Researcher: The target is a DUF6916 domain-containing protein from Pseudomonadaceae.

Target sequence: MSESTAFLIPTREELQQADPEGFLLQITPERALKVSLLQVREGLPMTPDYDCYSLLIALPQGVRLPQATFNLFGPGREQPWMLLMSPVRPEPDGRQVLEAVIHSTRSQDFSNACQRKEVSDV

Starting minibinder sequence: SKKMRKMAKVMLKEYNELKKKIGEENYETVLKGFKQILIQELKPILSIEELDDIIADFDKLVAAQ

The predicted pose of the binder on its target:
Amino acid sequence: MSESTAFLIPTREELQQADPEGFLLQITPERALKVSLLQVREGLPMTPDYDCYSLLIALPQGVRLPQATFNLFGPGREQPWMLLMSPVRPEPDGRQVLEAVIHSTRSQDFSNACQRKEVSDV
Amino acid sequence: SKKMRKMAKVMLKEYNELKKKIGEENYETVLKGFKQILIQELKPILSIEELDDIIADFDKLVAAQ
Repeated sequence: MSESTAFLIPTREELQQADPEGFLLQITPERALKVSLLQVREGLPMTPDYDCYSLLIALPQGVRLPQATFNLFGPGREQPWMLLMSPVRPEPDGRQVLEAVIHSTRSQDFSNACQRKEVSDV
Repeated sequence: SKKMRKMAKVMLKEYNELKKKIGEENYETVLKGFKQILIQELKPILSIEELDDIIADFDKLVAAQ
């Protein structure tokens, strides 16, 4: 089984139950930003086998980041989630907002194709 | 590198097949989710920097078609 994929994404329930002010976004190996979870938004699944949701975080005032892959730490959590985050519409107060779109499924037709290719890479 | 560009082209083919099954109004959201899944599958093999490079190459290929 692919245990590494089991901890790569936050569950919907984890995000909904977390203290929204307790998140840290790692921007370098030595630096993290205190960020705010604004909402968990329903998404459109790629196929019926997926559950799709987005998380939106607000960066501190004056901070701007590009689209990139970041490690996000939930409140009190030692293991980060590695998420591709993209800028979206900022908050009315001017804070930049990043979005991660998450798909969760047990059957992963696309993931199986990528997984099979990586396994056969000898 | 050449290896990263080759991977980006494989990703493009996979995305284009997926795109045939969704409405055009949903392309942006599905594209973001597709890229996230690829990061999850490639994380054991690649660094964050390499993942960002593949995603950047992939984005250029999408924009070019």

All structures and binding outcomes here are computed rather than measured.

What does D52N do in the first trial?

Modeller: The binder's D52, in helix 3, rests against target A68 and hydrogen bonds to the backbone and side chain of target T69. Predicted affinity is essentially unchanged, so the starting design remains the parent sequence. N52 keeps the hydrogen bonds, though not the A68 contact, which suggests that the negative charge is dispensable.

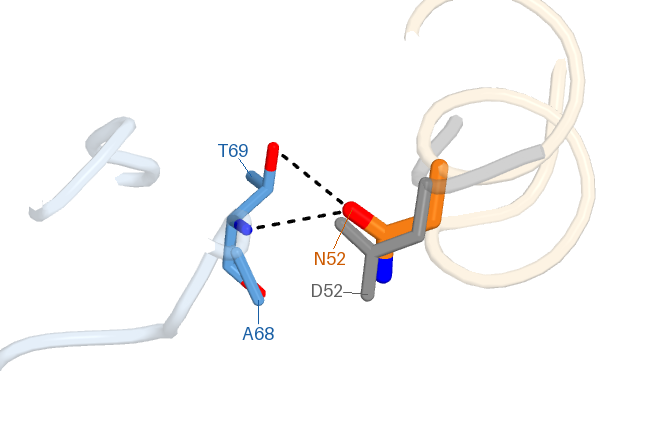
D52N beside target A68 and T69, with the old side chain in gray, the new one in orange and target residues in blue. The close-ups each come from a single predicted structure, whose polar contacts are dashed; only those that persist from model to model count as bonds in the text.

Researcher: What about F34T, in helix 2?

Modeller: The binder's F34 lies against target F110. With threonine, predicted binding is much weaker, and the mutation is dropped. The variant cannot be placed reliably, but a small polar side chain is probably a poor substitute for a large aromatic ring.

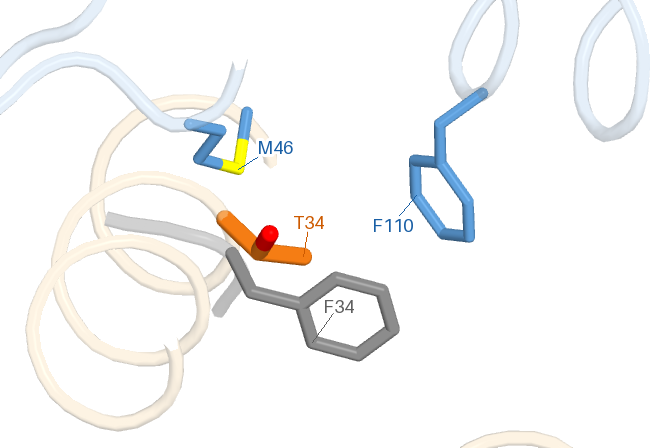
F34T laid onto the earlier design's pose, with target M46 and F110.

Researcher: How does D52S fare?

Modeller: It replaces the aspartate that bonds to target T69. Predicted affinity decreases, so D52 stays. The new pose is uncertain; serine may be too short to make the bonds that aspartate and asparagine share.

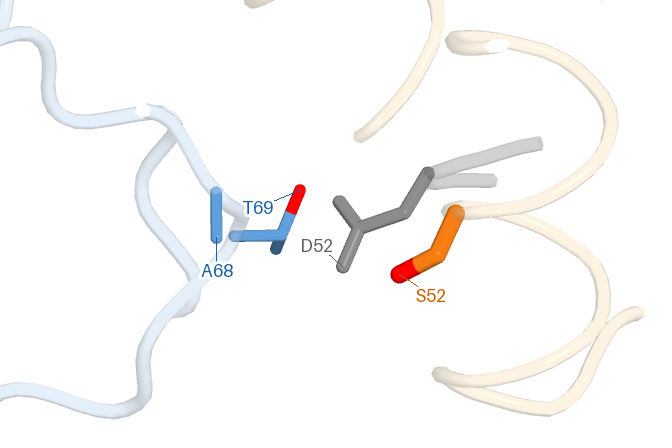
D52S with target A68 and T69.

Researcher: What happens with K43A?

Modeller: The binder's K43, in helix 2, leans on target L8 and M82. Predicted binding is stronger, and K43A enters the parent sequence. A43 still meets M82. Elsewhere, binder V30 gains target L44 and binder F34 gains target M46, while binder L18 loses M46. A small nonpolar group may suit the hydrophobic surface around M82 better than a long, charged one.

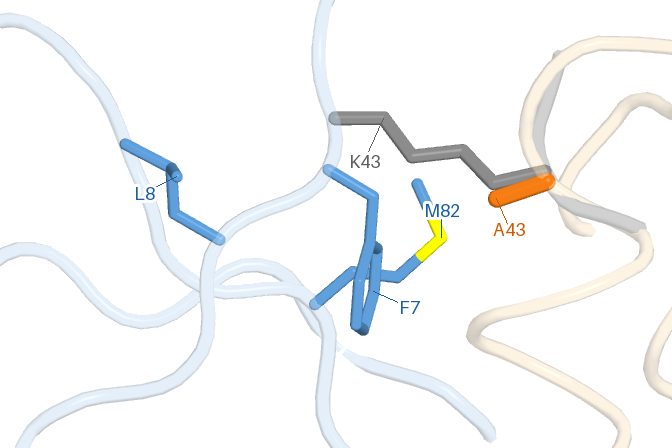
K43A with target F7, L8 and M82.

Researcher: And L38Q, in the same helix?

Modeller: The binder's L38 has no consistent contact with the target. The mutation is predicted to be helpful and is carried forward. Q38 has no lasting contact either, although binder I22 now reaches target L44. Any effect seems indirect, and the contacts do not explain it.

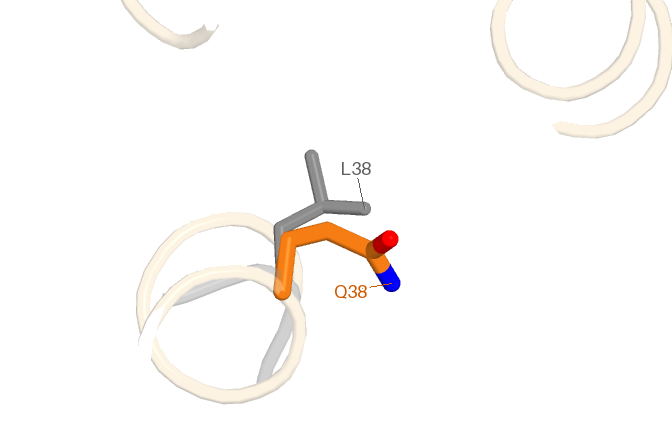
L38Q, with no target residue close enough to be drawn.

Researcher: What does I48N do?

Modeller: In the parent sequence, I48 of helix 3 sits against target T69 and M82. Predicted affinity decreases sharply, so isoleucine stays. N48 only grazes M82, probably because a polar amide cannot reproduce isoleucine's hydrophobic packing.

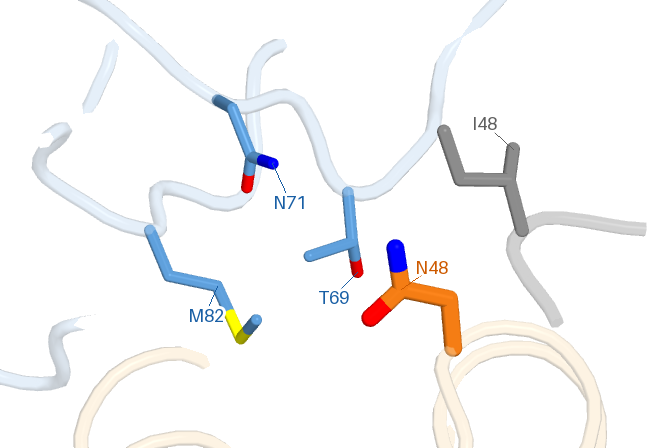
I48N with target T69, N71 and M82.

Researcher: How do Y15F, P44L and I55V fare together?

Modeller: On the binder, Y15 in helix 1 touches target M46, P44 in a loop touches target T5, and I55 in helix 3 touches target L84. The combination is predicted to be very harmful and is discarded. No dependable pose emerges. Losing proline could loosen the loop, and valine could leave a gap at L84, but this trial cannot separate the mutations.

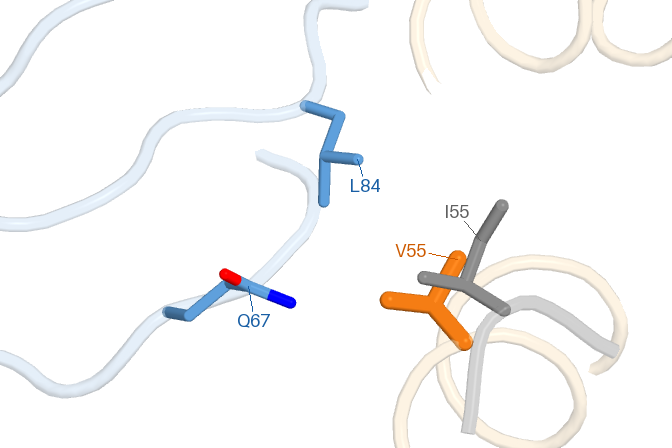
I55V with target Q67 and L84.

Researcher: What about I48A?

Modeller: This trims the isoleucine lying against target T69 and M82. Predicted binding is far weaker, and the parent sequence stands. A48 makes no stable contact, and helix 3 also loses the packing of D52 on target T69, that of I55 on target L84, and the hydrogen bond from D59 to target Q67. Together with I48N, this suggests that seating the helix takes both bulk and hydrophobicity here.

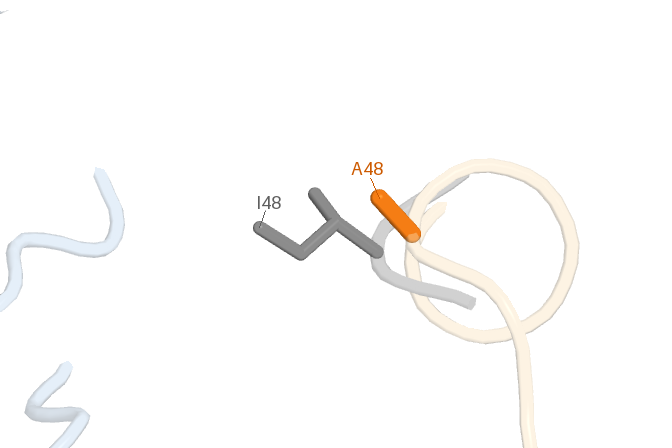
I48A, with the old binder laid onto the new pose and no target residue near enough to be drawn.

Researcher: And D52L?

Modeller: The binder's D52 nestles against target A68 and T69, hydrogen bonding to the latter. There is a large decrease in predicted affinity, so leucine is not kept. L52 only brushes T69, the pose shifts, and binder T29, V30 and I55 lose target V101, M46 and L84, respectively. Leucine is close to aspartate in size, but its side chain cannot hydrogen bond, so this site appears to need polarity as well as reach.

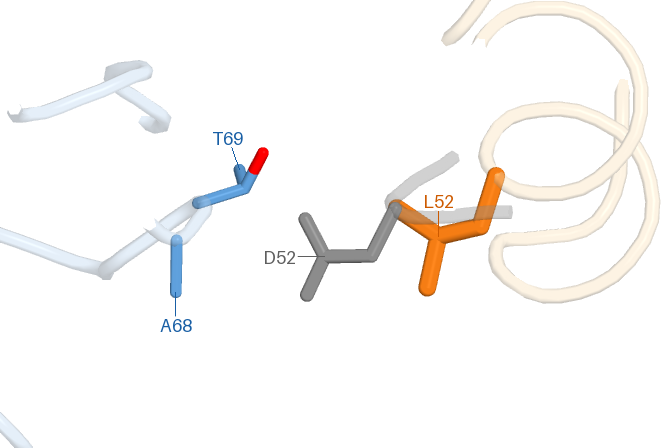
D52L with target A68 and T69.

Researcher: What comes of combining M4R, I37L and D52N?

Modeller: The binder's M4, in helix 1, has no regular target partner; I37, in helix 2, meets target Y50 and H103; and D52 holds target A68 and T69. Predicted affinity increases, and all three join the parent sequence. R4 still has no partner, N52 preserves aspartate's contacts, and L37 adds target M46, while binder I22, T29 and I55 lose contacts. Leucine's different branching may fit that patch better, and D52N alone is neutral in the first trial, but no single mutation can take the credit.

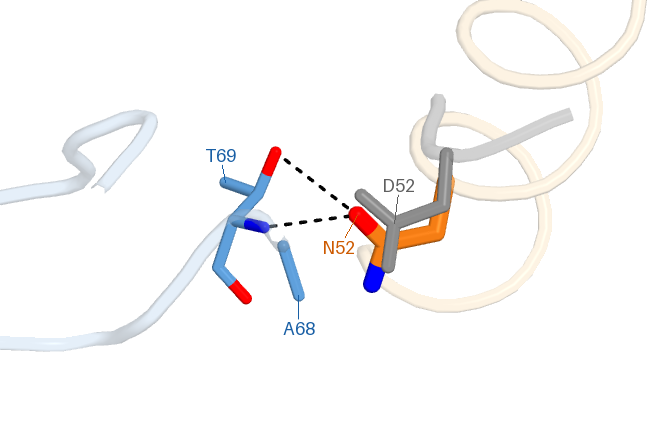
D52N with target A68 and T69.

Researcher: What does Y15F do alone?

Modeller: In this parent sequence, Y15 has no persistent target contact. Predicted binding is much stronger, and the mutation is kept. F15 has none either, but hydrogen bonds appear from binder N26 to the backbone of target L44 and from binder K35 to target Q67. Removing the hydroxyl may let the binder's helices settle differently. The earlier loss with Y15F may therefore reflect P44L, I55V or the different parent sequence.

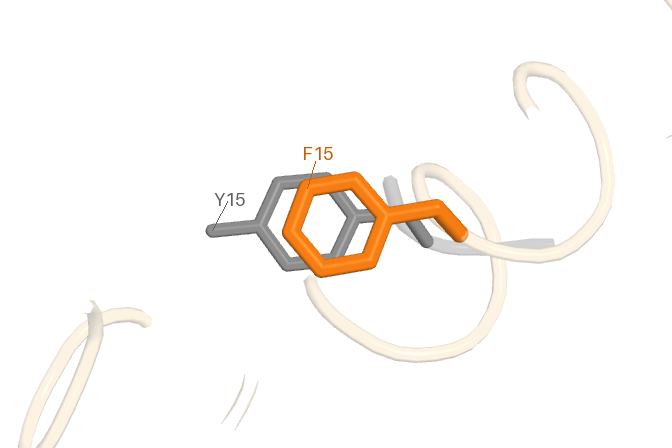
Y15F, with no target residue close enough to be drawn.

Researcher: How about F34R?

Modeller: The binder's F34 now only skims target M46. Arginine is predicted to be very harmful, so phenylalanine stays. R34 skims M46 too, and the bond from binder N26 to target L44 disappears. Considering F34T as well, the ring may support the binder's own fold, a role that target contacts would not reveal.

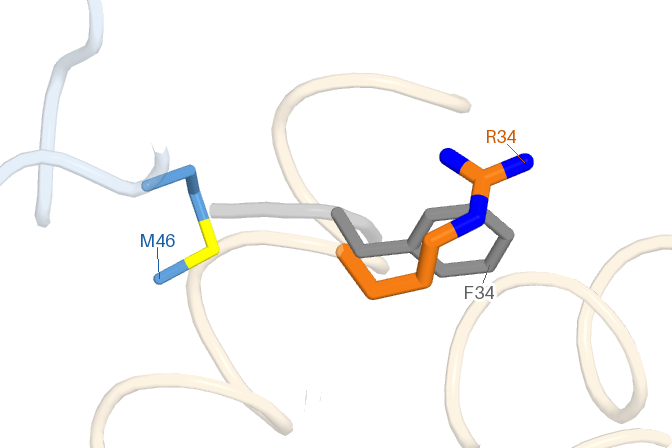
F34R with target M46.

Researcher: What happens with K32F?

Modeller: The binder's K32, in helix 2, forms a salt bridge with target E99 and lies along target V101. Predicted affinity decreases greatly, and lysine is retained. F32 touches a broad stretch of the target: Q67, L84, M85, S86, E99, A100 and V101. Yet the salt bridge is gone, as are the bonds from binder N26 and Q36 to the backbones of target L44 and M82. The added contacts, here and elsewhere, apparently cannot repay those polar interactions.

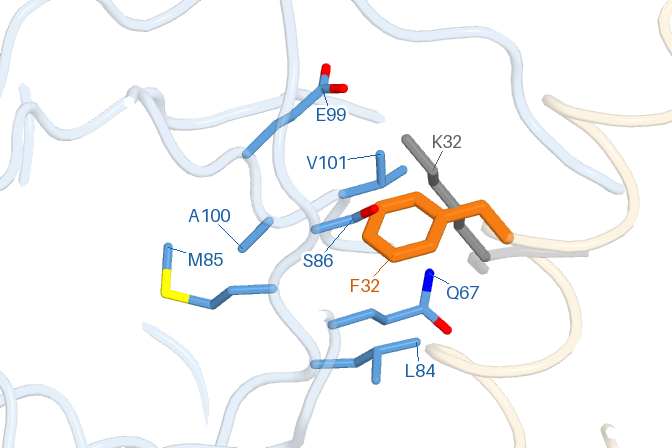
K32F with target Q67, L84, M85, S86, E99, A100 and V101.

Researcher: And V30I?

Modeller: The binder's V30, in helix 2, presses against target M46. Predicted binding is weaker, leaving the parent sequence as it is. Although larger, I30 makes only marginal contact with M46, so the extra carbon probably spoils the fit.

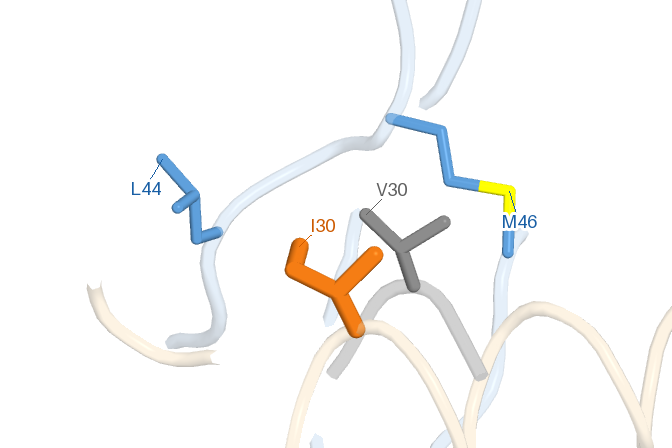
V30I with target L44 and M46.

Researcher: What if L18M, V30I and G33S come together?

Modeller: Binder L18, in helix 1, and V30 both rest on target M46, while binder G33, in helix 2, lightly touches target M46, V101 and H103. The set is predicted to be harmful and is not adopted. M18 and S33 contact M46, but I30 again hardly does, and binder N26 and D59 lose their hydrogen bonds to target L44 and Q67. V30I plausibly contributes, given its result alone; the effects of the other two are unresolved.

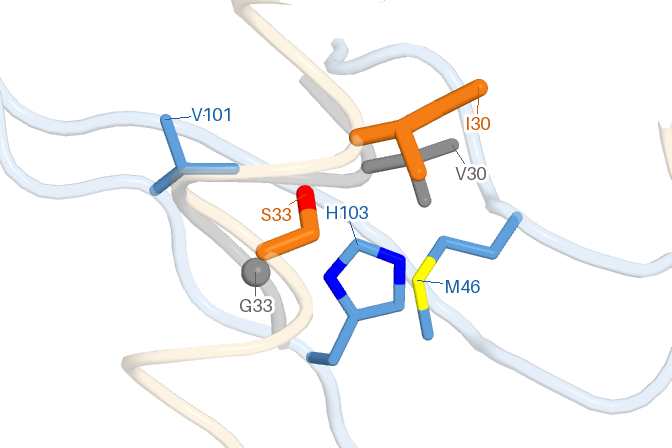
G33S and V30I with target M46, V101 and H103.

Researcher: What does F34A do?

Modeller: It removes the binder ring that just reaches target M46. Predicted binding is far weaker, so F34 remains. A34 has a similarly faint contact, but the interface rearranges. Despite some new contacts, binder N26 and Q36 lose their bonds to target L44 and M82, and binder K32 leaves target V101. Threonine, arginine and alanine all fare badly, consistent with a structural role for a large hydrophobic side chain.

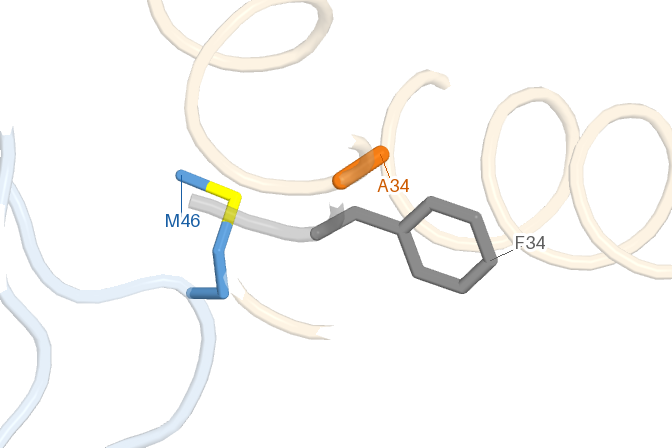
F34A with target M46.

Researcher: Which design is best overall?

Modeller: The one carrying M4R, Y15F, I37L, L38Q, K43A and D52N. Its predicted binding is much stronger than the starting design's, and its interface is modelled with confidence.

Final sequence: SKKRRKMAKVMLKEFNELKKKIGEENYETVLKGFKQLQIQELAPILSIEELNDIIADFDKLVAAQ

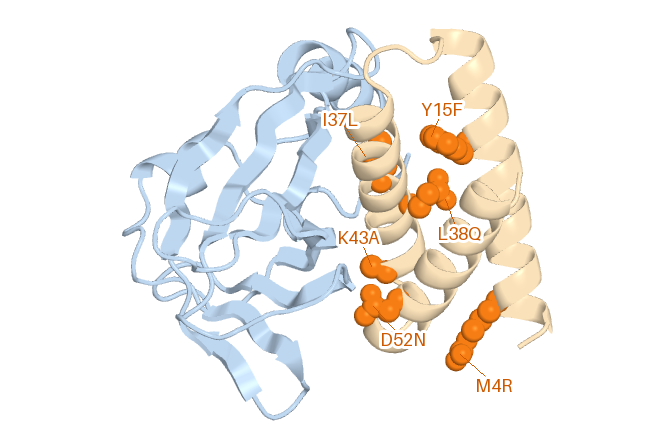
The whole final complex, with the target in pale blue, the binder in pale orange and side chains that differ from the start as orange spheres.

Researcher: What does this target want from a binder?

Modeller: The predictions favor hydrophobic packing, largely from helix 2, secured by well-placed polar groups. Binder L18, I22, V30 and L37 gather around target M46, with L37 also meeting target Y50 and H103. Binder I39 and A43 cover target M82, binder Q40 lies on target L8 and I9, and binder I48 supplies nonpolar bulk against target T69 and F70.

Among polar groups, they favor lysine at binder position 32 for target E99, and aspartate or asparagine at 52 for target T69. The best design also bonds N26 to the backbone of target L44, Q36 to those of target M82 and L84, and K35 and D59 to target Q67, though no trial varies those binder positions. With little direct contact, phenylalanine is favored at binder positions 15 and 34, and glutamine at 38.

In the binder, the predictions argue against making I48 small or polar, putting serine or leucine at 52, enlarging V30 to isoleucine, removing the F34 ring, or trading the K32 salt bridge for wider hydrophobic contact.